The target was a C-type lectin domain-containing protein from oysters (Ostreidae), and the sequence used may represent a single domain of it.

Target sequence: MCYHLNTIELIAVDAIARCQSEHPNSRLLLIDSDEIYNFAVSIIDTFNTGPIYLQGTRSGPNFIDDDGQVITYFNWDAGEPGSGTYLRTDTSSRLQEASSGGGAYKFICRLY

Starting minibinder sequence: SRYYLLEERDADGEVLATQLVRIDPDDDGYWINPLDNLSPADLPADVDPAASAASSAVRTREVEIGGERRTLRTLELADRQ

Here is the predicted structure of the unmutated complex.
Amino acid sequence: MCYHLNTIELIAVDAIARCQSEHPNSRLLLIDSDEIYNFAVSIIDTFNTGPIYLQGTRSGPNFIDDDGQVITYFNWDAGEPGSGTYLRTDTSSRLQEASSGGGAYKFICRLY
Amino acid sequence: SRYYLLEERDADGEVLATQLVRIDPDDDGYWINPLDNLSPADLPADVDPAASAASSAVRTREVEIGGERRTLRTLELADRQ
Repeated sequence: MCYHLNTIELIAVDAIARCQSEHPNSRLLLIDSDEIYNFAVSIIDTFNTGPIYLQGTRSGPNFIDDDGQVITYFNWDAGEPGSGTYLRTDTSSRLQEASSGGGAYKFICRLY
Repeated sequence: SRYYLLEERDADGEVLATQLVRIDPDDDGYWINPLDNLSPADLPADVDPAASAASSAVRTREVEIGGERRTLRTLELADRQ
């Protein structure tokens, strides 16, 4: 299991597609535990990436992962989630927020 | 290749977790390979954690996760070769 930090910045839909084009089983990083969250924060800080896009898309009242499962683990920034369809880390707090997906940001792909 | 030790400590300073990662750059970013079952004793022979402790590359961040304060430390490990 390995990860690829992409330093190119893409809008959400393009970041999702980029992970899939790298490898058929590659997806945006899913933060489903404290361990993965701490890993993501460490990478963001080490490489000074700015915000990164994360796996998760809004479906009704929930965000779902790429397997269609409801995401239950979050570290929401103050006031989150808002109305955005996608997930990303916040610029300064490294907490999570809902995003329109229109901003271009870096991202981590996880290869299975 | 560069090696980083990712360390999580609780509010009392006790180590809760460590993760050694190997990082390899490419044209589009960085490959990051976690090495399983990491403890300081399991570091690769070409990595010196004592030299890393003297490095200016050490980073420290405090985060709050589920109401619990955690200290994340990132140590860039020296390459002996």

All structures and effects on binding described here were predicted by computation, and none was measured.

The first design introduced Glu8Gln into the starting binder, which served as the parent, and predicted affinity was essentially unchanged. Glu8, on the binder's first strand, formed a hydrogen bond with target Asn38. Glutamine kept this bond and also rested against Asn38, suggesting that a negative charge was unnecessary here. The parent was retained.

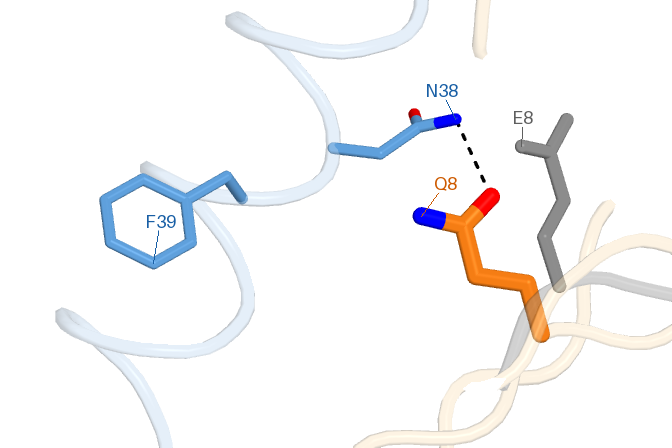
Glu8Gln beside target Asn38 and Phe39, with the old side chain in gray, the new one in orange and target residues in blue. The close-ups each come from a single predicted structure, whose polar contacts are dashed; the text counts only contacts that most of the models share.

Together, Ile23Val, Tyr30Asn and Pro34Val were predicted to diminish binding. Val23 still touched target Phe47, but the binder shifted. In the parent, Tyr30 on the third strand paired backbone to backbone with target Leu5 and lay against Leu5, Thr7 and Phe47. Asn30 instead paired with Thr7, while Val34 paired with target Tyr3, against which Pro34 had rested. Binder Asp26 lost target His4, and binder Asp28 lost its pairing with Thr7. The strand appeared to have slipped out of register, although no single mutation could be blamed.

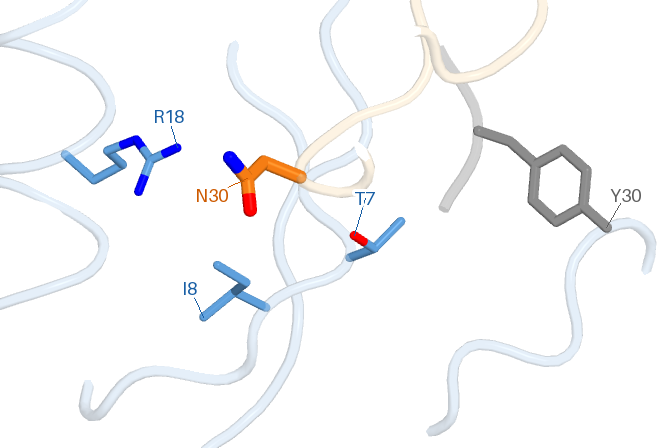
Tyr30Asn near target Thr7, Ile8 and Arg18, with the old binder superimposed on the new pose.

The combination of Arg2His, Tyr30Lys and Ile32Ala was expected to reduce affinity, and no reliable binding mode emerged. Arg2 had made no stable contact, but Ile32 had paired with the backbone of target Tyr3 and nestled against Phe39 and Ile43. Removing both the Tyr30 ring and most of the Ile32 side chain plausibly stripped the third strand of hydrophobic support.

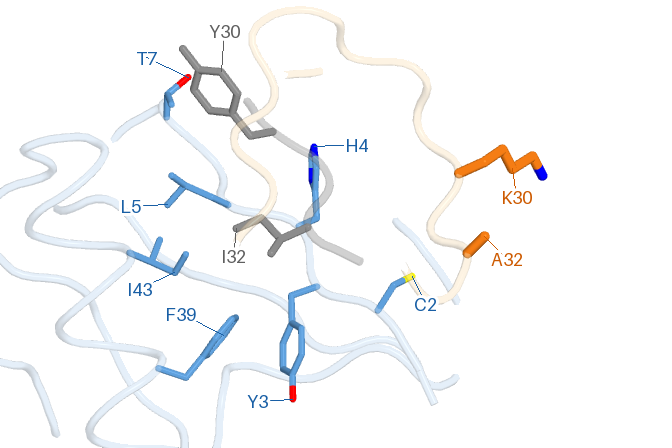
Tyr30Lys and Ile32Ala overlaid on the parent's pose, near target Tyr3, Leu5, Thr7, Phe39 and Ile43.

With Asp26Glu, Ile32Thr and Arg61Gln, predicted affinity was much lower, and the binder could not be placed with confidence. In the parent, the loop residue Asp26 hydrogen-bonded to target His4, and Arg61 on the fourth strand formed a salt bridge with target Asp45, despite lying near the like-charged target Arg94. Losing that bridge or putting polar threonine against a hydrophobic patch could each have contributed.

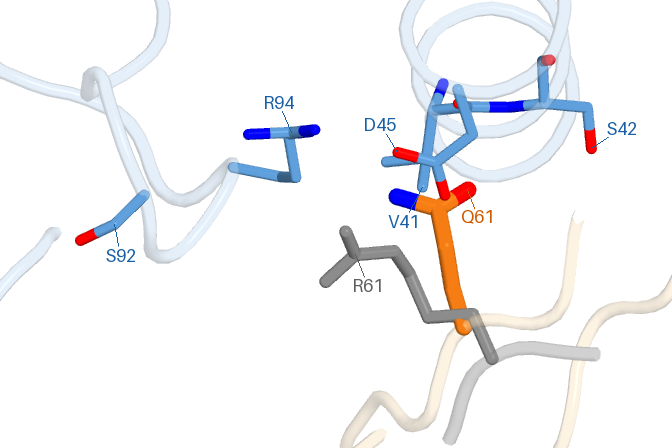
Arg61Gln overlaid on the parent's pose, near target Asp45, Ser92 and Arg94.

A design carrying Asp26Phe, Asp28Ser and Tyr30Glu was predicted to diminish binding. Phe26 still contacted target His4, now with a backbone hydrogen bond, and Ser28 preserved the backbone bonds of Asp28 to target Thr7. Glu30 stayed paired with target Leu5 but no longer lay against Thr7. Because the pairing survived, a carboxylate replacing an aromatic ring beside target Leu5 and Phe47 was a plausible, though unisolated, cause.

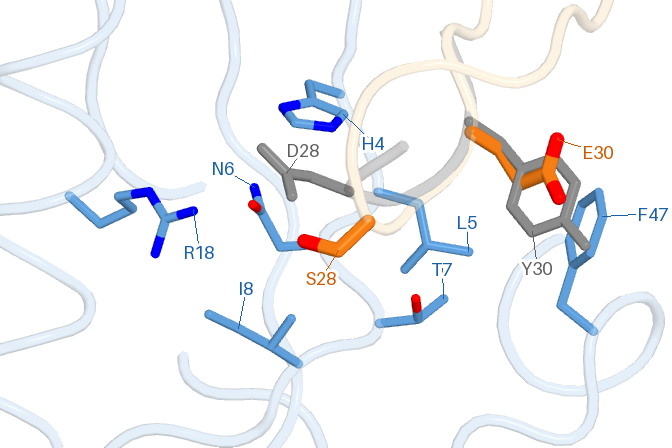
Tyr30Glu and Asp28Ser near target Leu5, Thr7, Arg18 and Phe47.

Glu8Gln, Gly29Ser and Arg59Pro were jointly expected to reduce affinity sharply, leaving no dependable model of the complex. Glu8Gln had been neutral alone, which pointed to the other mutations. Gly29, in the loop before the third strand, only grazed target His4, Leu5 and Thr7, and Arg59 only grazed target Asp45 and Thr46. Backbone effects were plausible, since glycine permits unusual turns and proline tends to disrupt strands.

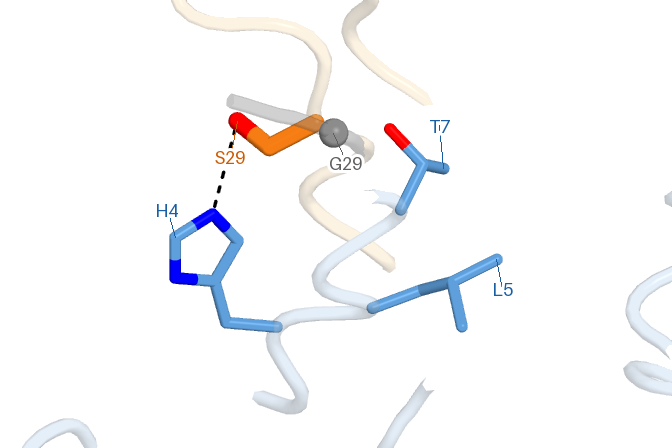
Gly29Ser beside target His4, Leu5 and Thr7.

For Glu8Ser, Gly29Leu and Arg61Tyr, predicted affinity was far lower, again without a credible binding mode. Serine may have been too short to reach target Asn38, tyrosine could not form a salt bridge with target Asp45, and leucine added bulk to the glycine loop. These effects could not be separated.

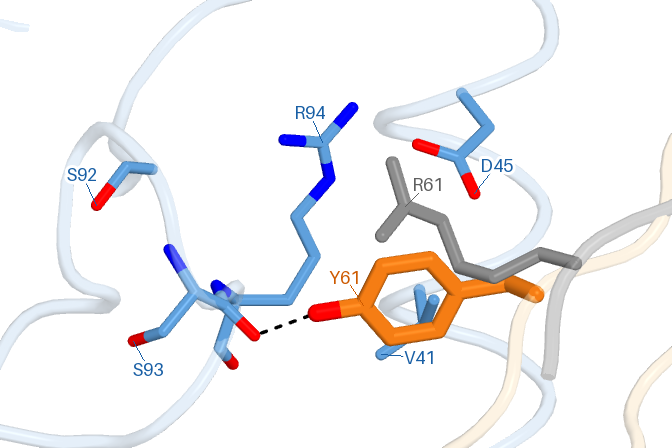
Arg61Tyr near target Val41, Asp45, Ser93 and Arg94.

Asn33Met had no appreciable effect on predicted binding and was not adopted. Both side chains at this third-strand position merely brushed target Cys2, so the added hydrophobicity apparently found little to cover. A new hydrogen bond from binder Arg61 to the backbone of target Ser92 brought no evident benefit.

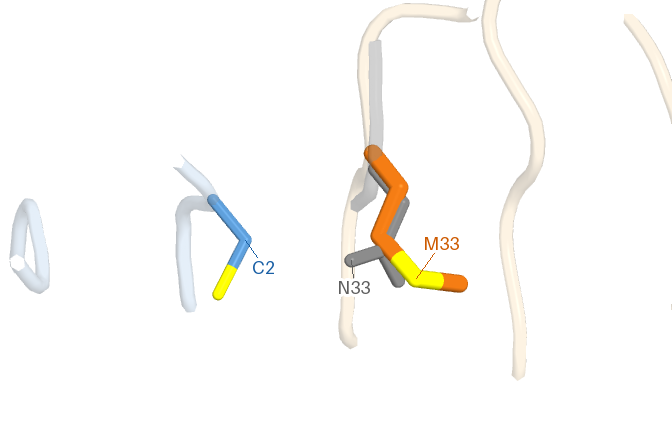
Asn33Met beside target Cys2.

Ile65Leu was predicted to boost binding, and this design became the parent. Both residues, on the fourth strand, lay against Asp34 and Tyr37 of a target helix, so the contacts did not explain the gain. Leucine branches farther from the backbone and may have fitted this surface more closely.

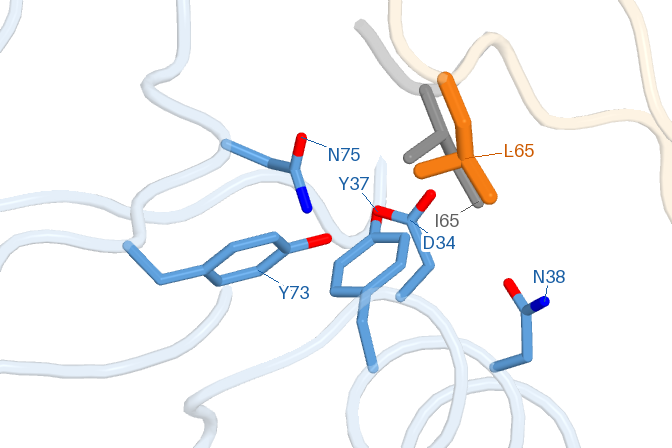
Ile65Leu near target Asp34, Tyr37 and Asn38.

Gly29Glu was expected to reduce affinity greatly. Where glycine had scarcely met the target, glutamate leaned on target His4 and hydrogen-bonded to it. However, binder Asp26 lost its hold on His4, and binder Asp28 lost its backbone pairing with target Thr7. This isolated mutation suggested that a side chain at position 29 disturbed the loop, consistent with the earlier serine and leucine designs.

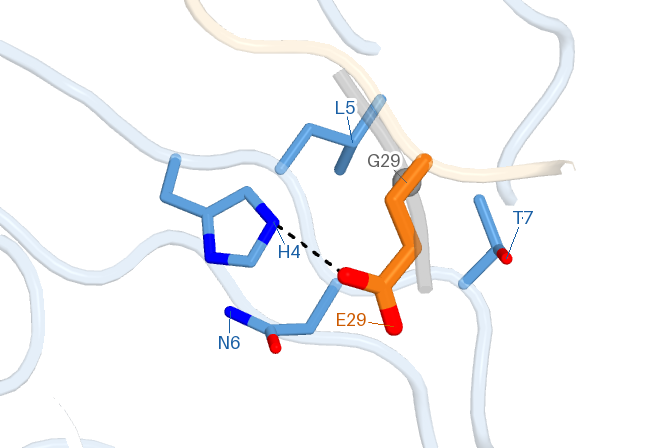
Gly29Glu beside target His4, Leu5, Asn6 and Thr7.

Combining Gly29Asn, Trp31Met and Val63Leu was predicted to diminish binding severely, and the binder's placement was uncertain. In the parent, the broad ring of Trp31 on the third strand covered target Cys2, Tyr3 and His4, while Val63 on the fourth touched target Tyr37. Methionine probably covered less, but replacing Gly29 might alone have accounted for the decline.

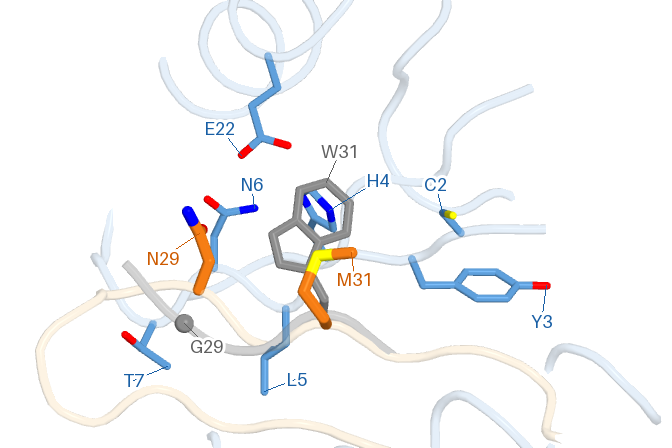
Trp31Met and Gly29Asn along target Cys2, Tyr3, His4, Leu5 and Thr7.

With Leu6Phe, Asp46Glu and Ala57Asn, predicted affinity was higher, and all three mutations passed into the new parent. Leu6, on the first strand, had contacted only target Ser42 in the preceding parent, whereas Phe6 also reached Phe39 and Ile43. Binder loop positions 46 and 57 made no lasting contact before or after. Fuller coverage of the hydrophobic helix face was the likeliest explanation, although Leu6Phe was not tested alone.

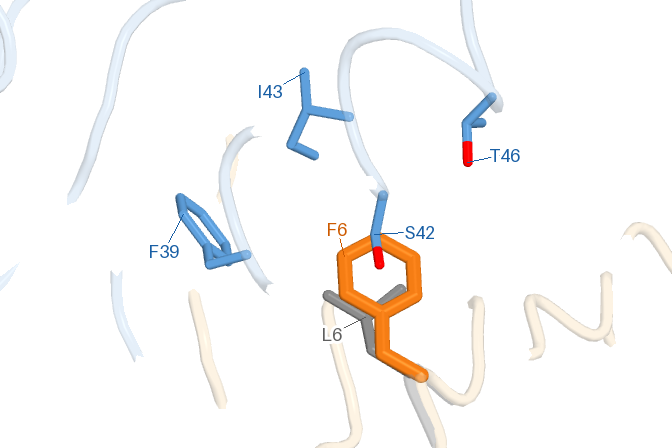
Leu6Phe against target Phe39, Ser42, Ile43 and Thr46.

Asp26Asn, Gly29Lys and Arg61Tyr were expected to reduce affinity markedly. Lys29 lay against target His4 while Asn26 lost contact with it, echoing the Gly29Glu design. Tyr61 touched target Val41, Asp45 and Arg94 and hydrogen-bonded to the Ser93 backbone, but gave up the Asp45 salt bridge and the bond to Ser92. These contacts, and a new hydrogen bond from binder Thr74 to target Thr46, apparently did not offset the losses.

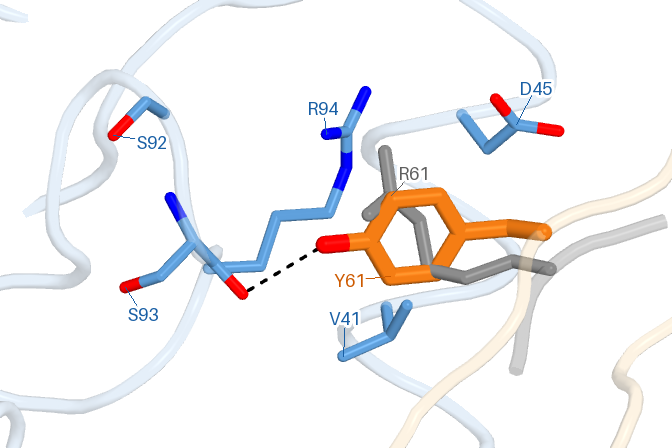
Arg61Tyr among target Val41, Asp45, Ser92, Ser93 and Arg94.

Ala78Gly was predicted to diminish binding. Neither residue at this loop position made a persistent contact with the target, so the interface offered no explanation. Glycine may have loosened the binder's own structure.

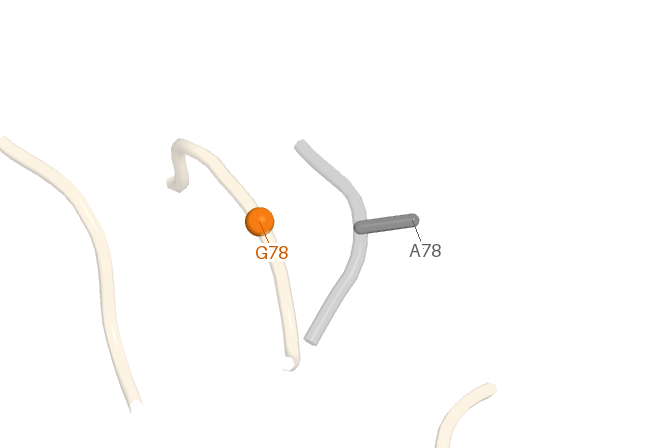
Ala78Gly, with no target residue close enough to draw.

Ser55Ala left predicted affinity about level, and the parent stood. This loop position did not engage the target with either side chain, so the serine hydroxyl appeared dispensable.

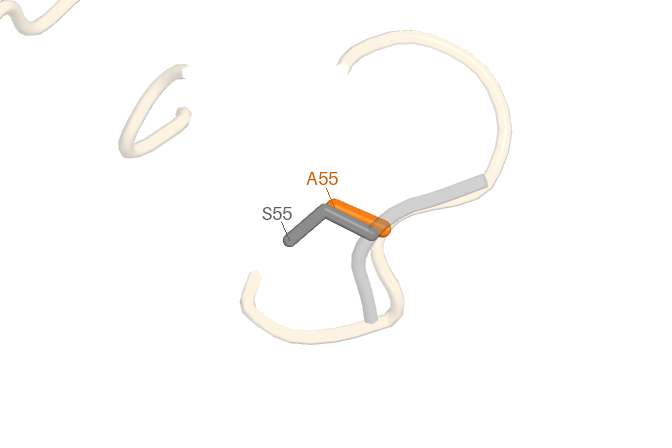
Ser55Ala, with no target residue near enough to show.

For Phe6Leu, Ile32Leu and Leu65Ala, predicted affinity was much lower. Leu32 kept the backbone pairing and the contacts with target Phe39 and Ile43, and added packing against Tyr3 and Phe47. However, Leu6 no longer reached target Ile43, and Ala65 lost target Tyr37 and hardly met Asp34. Shrinking these two side chains probably outweighed any benefit at position 32, whose own effect remained unknown.

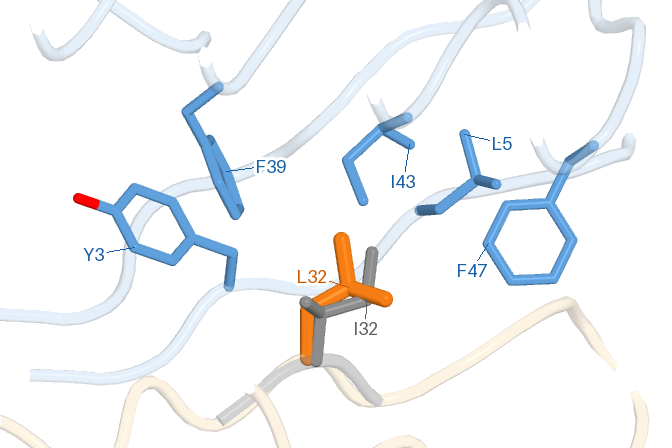
Ile32Leu among target Tyr3, Leu5, Phe39, Ile43 and Phe47.

Glu8Leu, Val63Thr and Glu64Asn were together expected to reduce affinity. Leu8 could not hydrogen-bond to target Asn38 and only skimmed it. On the fourth strand, position 63 lost faint contacts with target Tyr37 and Asn38, and position 64 with target Asn75. The missing hydrogen bond was a reasonable suspect, since glutamine had preserved it without penalty.

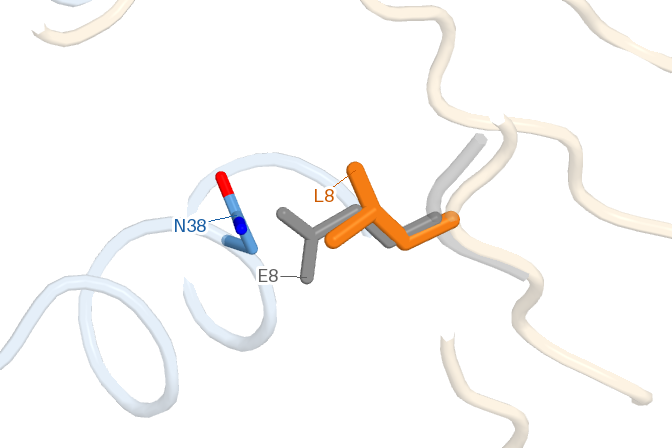
Glu8Leu beside target Asn38.

Leu38Val made little difference to predicted binding and was not carried forward. Neither side chain in this binder loop contacted the target steadily, which fitted the tolerance of a smaller hydrophobic residue.

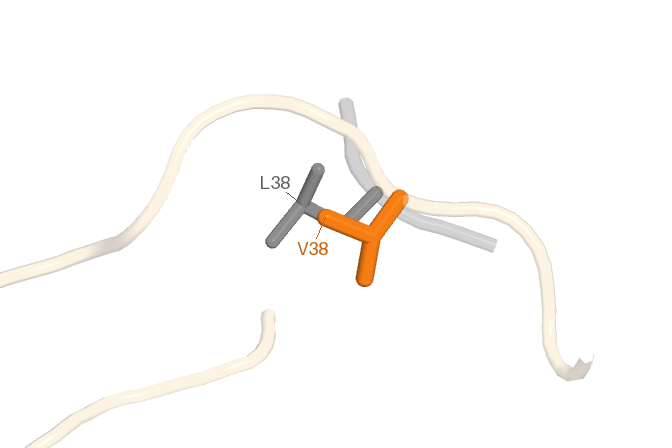
Leu38Val, with no target residue within drawing range.

The best design overall therefore carried Leu6Phe, Asp46Glu, Ala57Asn and Ile65Leu. Its predicted affinity was far higher than that of the starting binder, and its interface was modelled with confidence.

Final sequence: SRYYLFEERDADGEVLATQLVRIDPDDDGYWINPLDNLSPADLPAEVDPAASAASSNVRTREVELGGERRTLRTLELADRQ

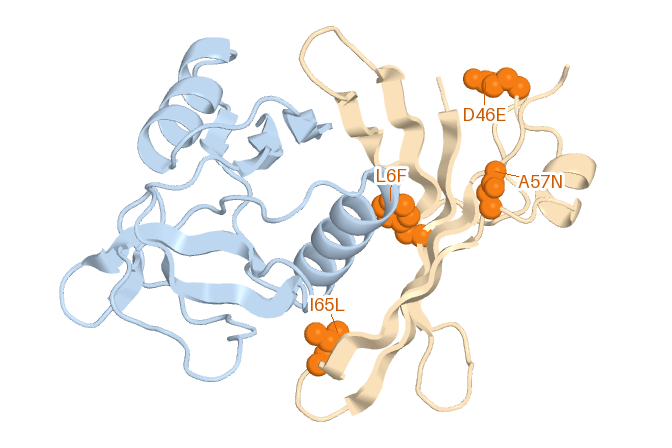
The final complex, with the target in pale blue, the binder in pale orange and side chains that differ from the start as orange spheres.

Against this target, the predictions favored a binder that paired its backbone with target Tyr3, Leu5 and Thr7 through Ile32, Tyr30 and Asp28, respectively. Large hydrophobic side chains accompanied this pairing: binder Tyr30 against target Leu5 and Phe47, Trp31 over target Cys2 to His4, and Ile32 against target Phe39 and Ile43. The adjoining loop fared best with Gly29, which appeared to let binder Asp26 hold target His4. In the final model, binder Asp28 also formed a salt bridge with target Arg18.

Along the target helix, the predictions favored an aromatic residue at binder position 6, leucine at 65, a hydrogen-bonding glutamate or glutamine at 8 facing target Asn38, and arginine at 61 facing target Asp45. Of these, only the preference at 65 and the equivalence at 8 were isolated. Binder Tyr4, Ile23, Pro34 and Leu72 supplied further packing. The predictions disfavored any tested replacement of Gly29, glycine at 78, and combinations that put small or polar residues at 30 or 32, shortened 6 and 65, or removed the charge at 61.